# Fitting a minibinder to a HicB-like antitoxin domain

The surface this binder covers includes strands bearing methionine, tyrosine and lysines, an adjacent helix, and loops bearing alanine and phenylalanine. It belongs to a HicB-like antitoxin domain-containing protein from Nitrososphaera viennensis.

Target sequence: MHKDSMNMPTLHYHLKKKDGAYIAKCVEIPAVMVYAKTPKEIEDKLNKAVRSYLDAFPDEMQMIKNQQVKELAISQDLQAKG

Starting binder, 90 residues: SEEKVKEIEKIVKKLLDKKFGSLEKMSADELIKFLREFAKALIRVNENGFLLAVIFFEFIEILKEGPDDDKILEQIKENVKKIVKALLKQ

The binder meets this surface mainly through its third and fourth helices. Each round alters the working design, the best so far, and only improvements carry forward. Nothing here is measured; all structures and binding effects are a model's predictions.

## Round 1: V54→I and E61→D

Are V54→I and E61→D a good or bad idea for binding? Neither, really: predicted binding holds about steady, and the working design stays.

On helix 3, isoleucine rests against the target's K48 and S52 as valine does. The shorter aspartate loses the target's Y35 but keeps the salt bridge to its K45, suggesting that charge matters more than reach at position 61.

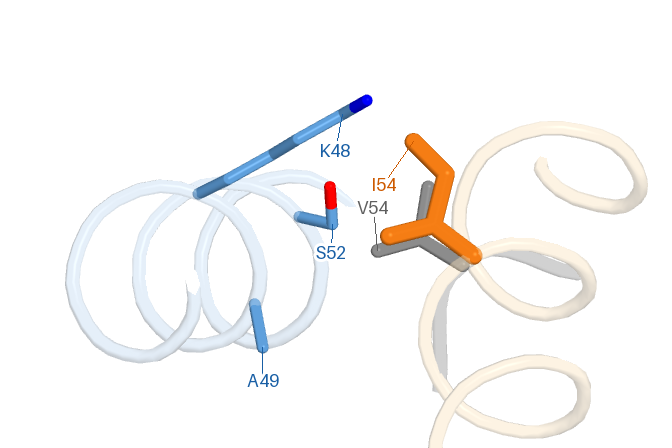
V54→I, with the old side chain gray, the new one orange, and target K48, A49 and S52 blue. Here and below, any dashes link polar atoms that lie close in one sampled model; a bond that most other predictions lack is treated as absent in the text.

## Round 2: I55→T

How does I55→T affect the bound state? The modelled complex is strongly destabilised, so I55 stays.

This helix 3 isoleucine covers the target's A49. With threonine, the binder has no reliable placement; a smaller, polar side chain probably suits that nonpolar spot poorly.

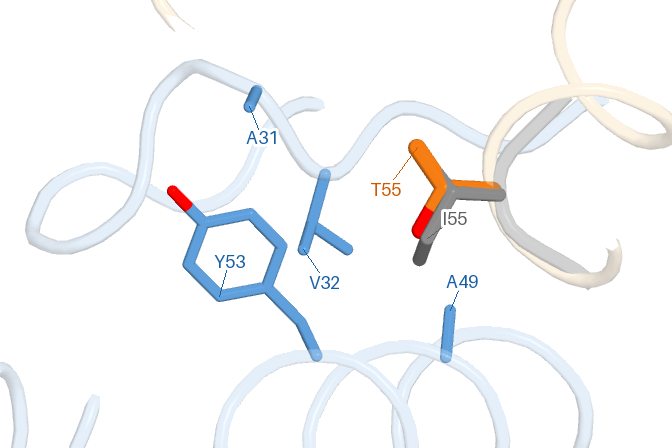
I55→T with target A31, V32, A49 and Y53.

## Round 3: L52→E

Is L52→E likely to make the binder stickier? No, it is predicted to be far less sticky, and is dropped.

L52, on helix 3, lies against the target's A56 and F57. Glutamate leaves the binding pose uncertain, plausibly because burying a charge against these hydrophobic residues is costly.

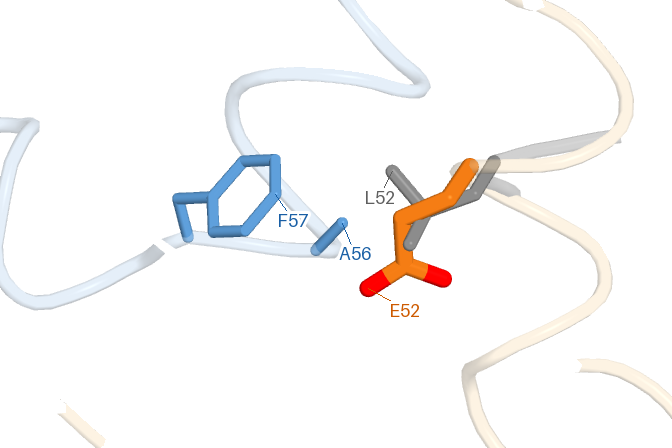
L52→E with target A56 and F57.

## Round 4: I62→V and I72→M

I62→V with I72→M: good idea or bad? Bad, by prediction: binding drops sharply, and neither is kept.

On helix 3, valine retains isoleucine's contacts with target M33 and V34 and adds Y35. On helix 4, I72 only grazes target I23, whereas methionine presses against I23 and M33. Meanwhile, binder I55 shifts from target A49 to Y53, and binder E65 loses its backbone hydrogen bond to Y35. The pair may unsettle the overall fit, though neither can be singled out.

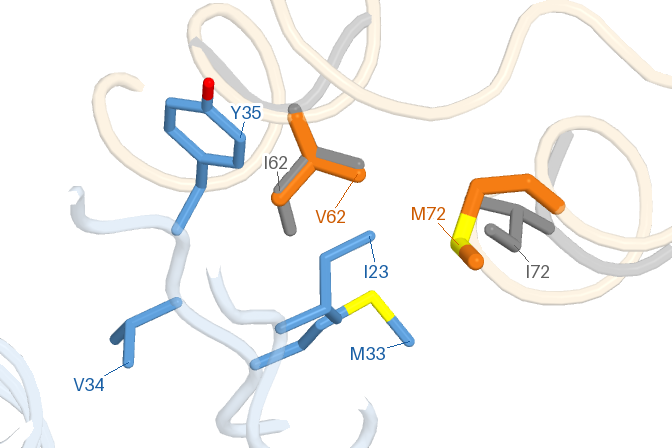
I62→V and I72→M with target I23, M33, V34 and Y35.

## Round 5: F59→P

What does F59→P do to the bound state? It greatly destabilises the predicted complex, so F59 remains.

The phenylalanine sits against the target's A31, while the proline variant cannot be placed confidently. Proline removes both the ring and a backbone hydrogen-bond donor, and probably disrupts helix 3.

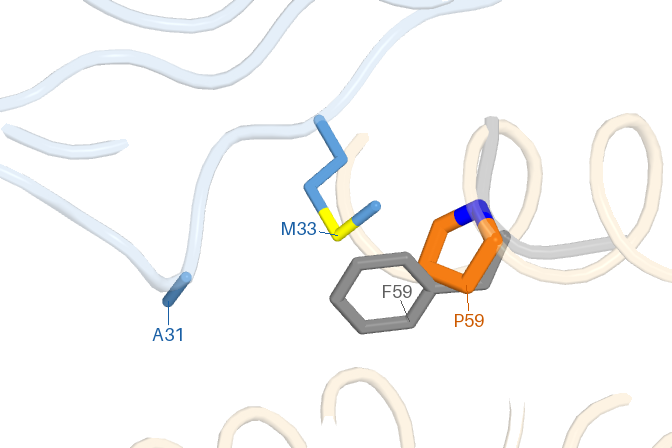
F59→P with target A31 and M33.

## Round 6: E61→K

Should E61→K make the binder stickier? No, much weaker binding is expected, and E61 stays.

Glutamate touches the target's Y35 and pairs with its K45; lysine scarcely meets either. Since aspartate is tolerated here, the likely problem is replacing attraction to K45 with repulsion.

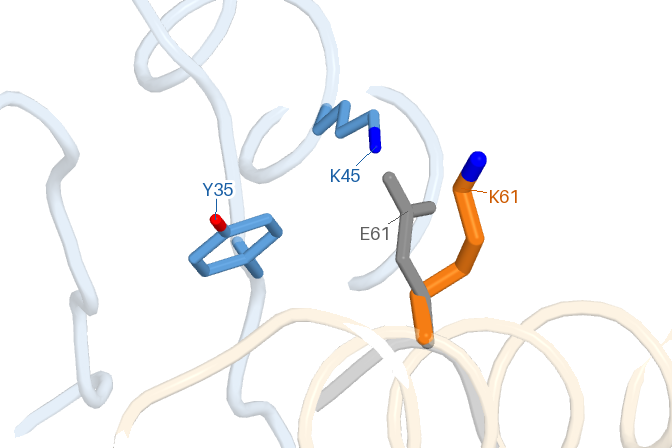
E61→K with target Y35 and K45.

## Round 7: I72→A

Is I72→A a good or bad idea? A bad one: computed binding falls steeply, and the change is discarded.

Isoleucine's faint touch on target I23 gives way to no consistent contact, and binder I83 loses target F57. So slight a contact hardly explains the drop; perhaps I72 supports the binder's own fold.

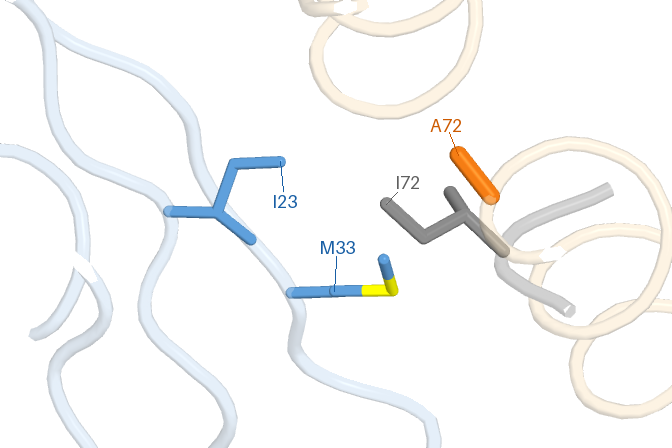
I72→A with target I23 and M33.

## Round 8: I62→P and Q75→E

How would you characterise the impact of I62→P with Q75→E? The bound state is predicted to be severely destabilised, and both are dropped.

I62 normally meets target M33 and V34, and Q75, on helix 4, meets target K25 and M33. The variant has no dependable pose. Proline within helix 3 is a plausible cause, but the two effects are not separated.

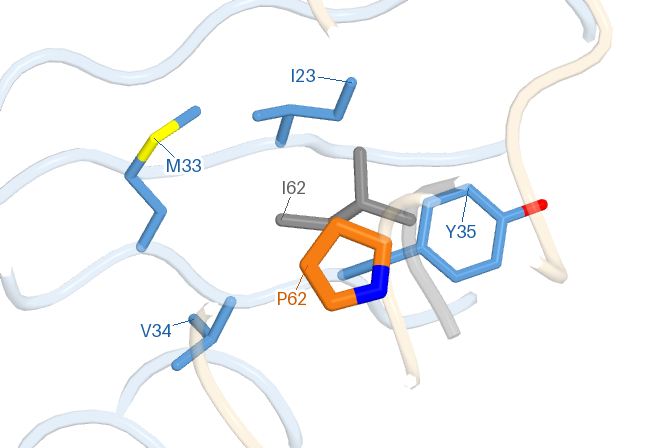
I62→P, laid onto the earlier design's pose, with target I23, M33, V34 and Y35.

## Round 9: L87→V

Is L87→V likely to tighten the binder's hold? No, the modelled hold is far weaker, so L87 stays.

Both residues reach the target's F57 from helix 4, but with valine, binder I83 loses that ring and binder I55 moves from target A49 to Y53. Shorter and less helix-friendly, valine may loosen the packing around F57.

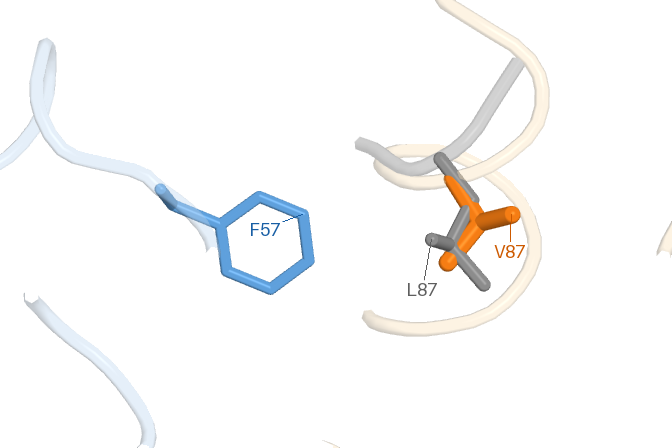
L87→V with target F57.

## Round 10: L52→F and E65→D

L52→F with E65→D: good or bad for binding? Bad: predicted affinity falls a long way, and neither carries forward.

Phenylalanine keeps leucine's contacts with target A56 and F57. Aspartate, on helix 3, keeps the backbone hydrogen bond to target Y35 but stops packing against it. Binder E61 also loses Y35, F59 loses target A31, and I55 trades target A49 for Y53. Together the changes seem to seat helix 3 less well.

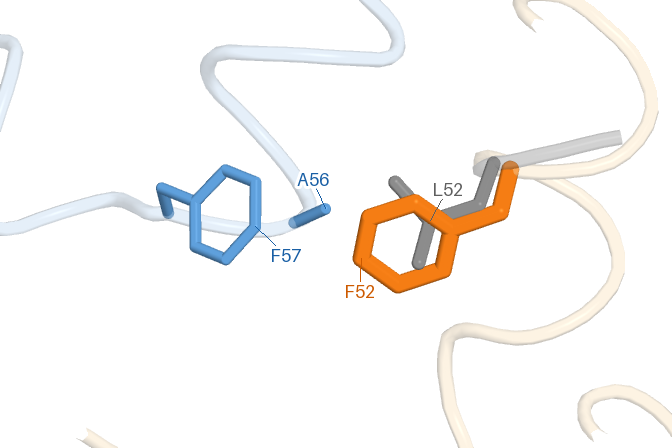
L52→F with target A56 and F57.

## Round 11: L51→M and L52→M

How does the bound state respond to L51→M with L52→M? It is heavily destabilised in the model, so both leucines remain.

On helix 3, L51 covers target S52, D55 and A56, while L52 covers A56 and F57. With two methionines, no trustworthy pose emerges. Methionine is hydrophobic but more flexible, so leucine's shape may matter at one or both sites.

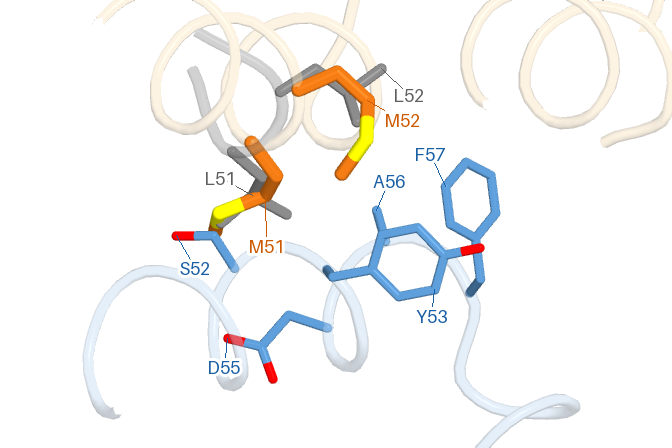
L51→M and L52→M with target S52, Y53, D55, A56 and F57.

## Round 12: N48→F

Would N48→F make the binder stickier? No, it is computed to be much less sticky, and is set aside.

This loop asparagine touches target A56 and hydrogen-bonds to its backbone. Phenylalanine keeps only the touch, and binder I83 loses target F57. A bulky ring may fit this loop less well than a small polar group.

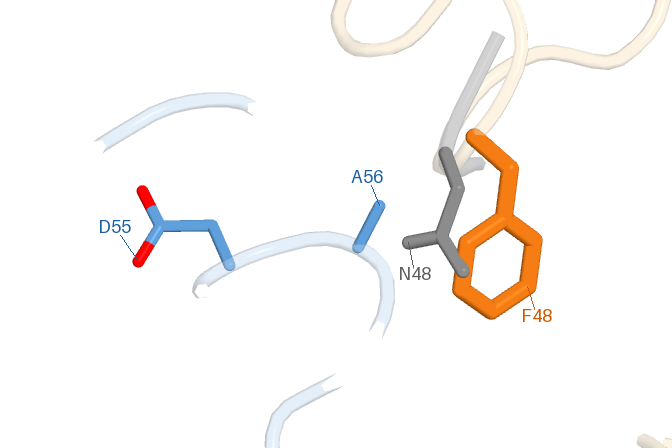
N48→F with target D55 and A56.

## Round 13: Q75→K

Is Q75→K a good idea or a bad one? Bad: expected binding drops sharply, and Q75 stays.

Lysine keeps glutamine's contact with target M33 but loses K25, while binder I83 leaves target F57. The K25 contact also disappears harmlessly in round 1, so repulsion between the lysines is a likelier explanation.

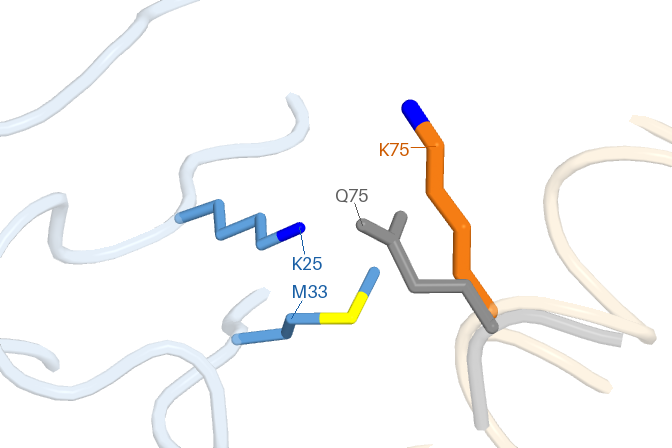
Q75→K with target K25 and M33.

## Round 14: N48→K and I83→L

What is the impact of N48→K with I83→L? The predicted bound state is much less stable, and both are discarded.

Lysine loses asparagine's hydrogen bond and only brushes target A56. On helix 4, leucine adds target Y53 to isoleucine's A31 and F57. Binder Q75 loses both its partners, and binder I55 again swaps A49 for Y53. The losses may outweigh the gains, but either change could be responsible.

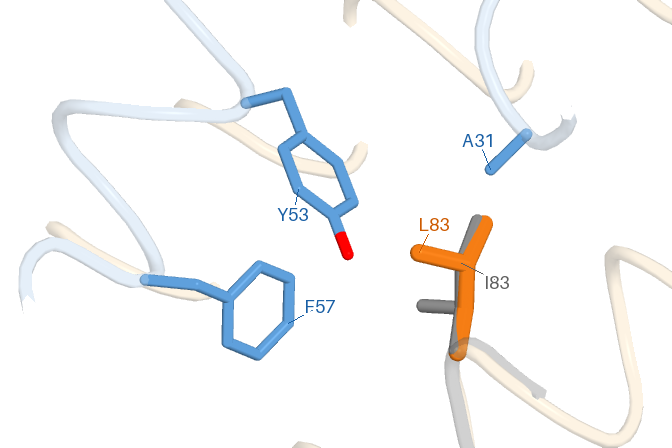
I83→L with target A31, Y53 and F57.

## Round 15: E61→L and L87→V

Are E61→L and L87→V likely to add stickiness? No, predicted binding is far weaker, and neither is kept.

E61 normally engages target Y35 and K45, and L87 engages target F57; the variant's placement is unresolved. Leucine cannot form a salt bridge, and L87→V is already unfavourable alone, so both may contribute.

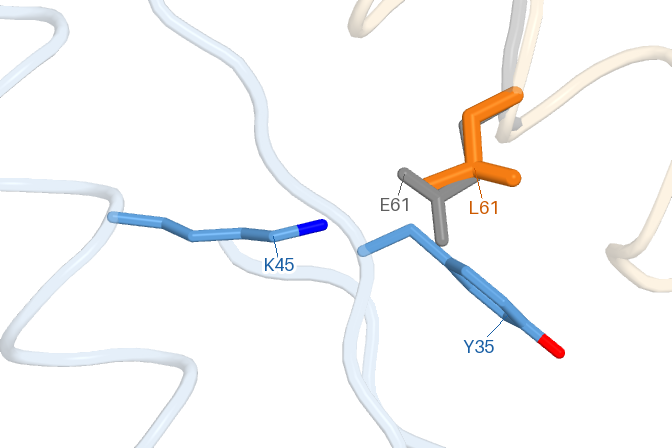
E61→L with target Y35 and K45.

## Round 16: N79→E

N79→E: good idea or bad? Good: predicted affinity rises, and the change joins the working design.

On helix 4, asparagine touches target A31 and hydrogen-bonds to the backbone of P30. Glutamate lies against both and bonds to A31's backbone instead. Binder F59 gains target M33, although binder Q75 loses K25 and M33, and I83 loses A31. The longer side chain may fit this target loop better.

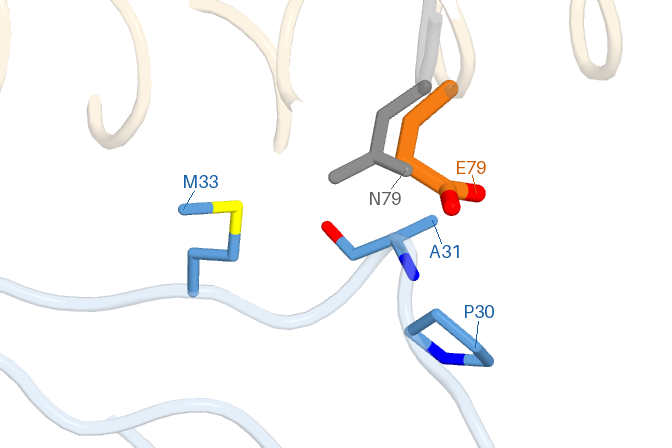
N79→E with target P30, A31 and M33.

## Round 17: E58→N and A86→K

How would you characterise the effect of E58→N with A86→K? The modelled bound state is stabilised, and both join N79→E in the working design.

On helix 3, asparagine keeps glutamate's contact with target V34 but gives up K45, including the salt bridge. On helix 4, lysine retains alanine's contact with target F57 and adds a salt bridge to target E60. The new pairing may repay the lost one, especially as binder E61 still pairs with K45, but neither change is tested alone.

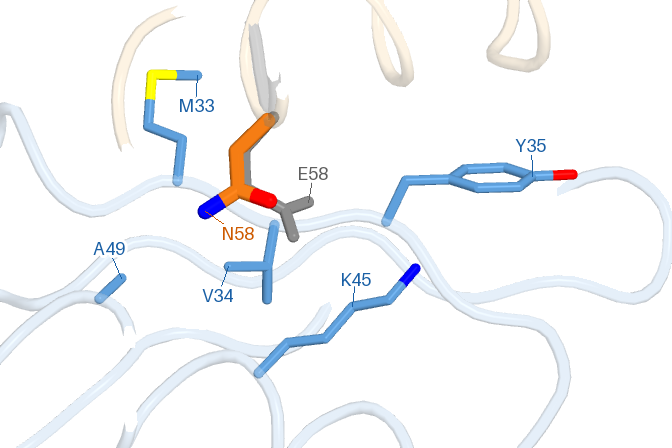
E58→N with target M33, V34, Y35, K45 and A49.

## What this target wants

The best design overall carries E58→N, N79→E and A86→K, and its interface is confidently predicted.

Final sequence: SEEKVKEIEKIVKKLLDKKFGSLEKMSADELIKFLREFAKALIRVNENGFLLAVIFFNFIEILKEGPDDDKILEQIKEEVKKIVKKLLKQ

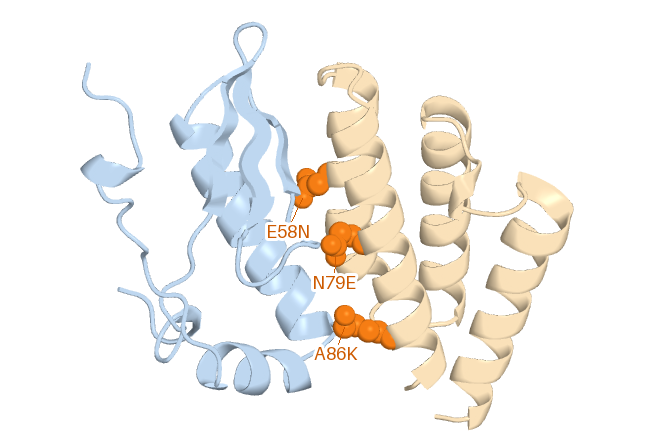
The final complex, with the target pale blue, the binder pale orange, and side chains differing from the start as orange spheres.

The predictions favour a closely fitted hydrophobic face. Binder L51, L52, V54 and I55 line the target's helix, F59, I62 and I76 gather around its M33, and L52 and L87 meet its F57. I72 appears worth keeping despite little direct contact.

Around that face, they favour an acid at binder position 61 for target K45, glutamate at 79 against target P30 and A31, and, taken together, asparagine at 58 with lysine at 86 reaching target E60. Binder D69 pairs with target K16, though that is untested. The hydrogen bonds from binder positions 48, 65 and 79 are absent from the final model, so none looks indispensable.

The predictions argue against proline in helix 3, polar replacements at 52 or 55, lysine at 61 or 75, bulk at 48, and shorter side chains at 72 or 87.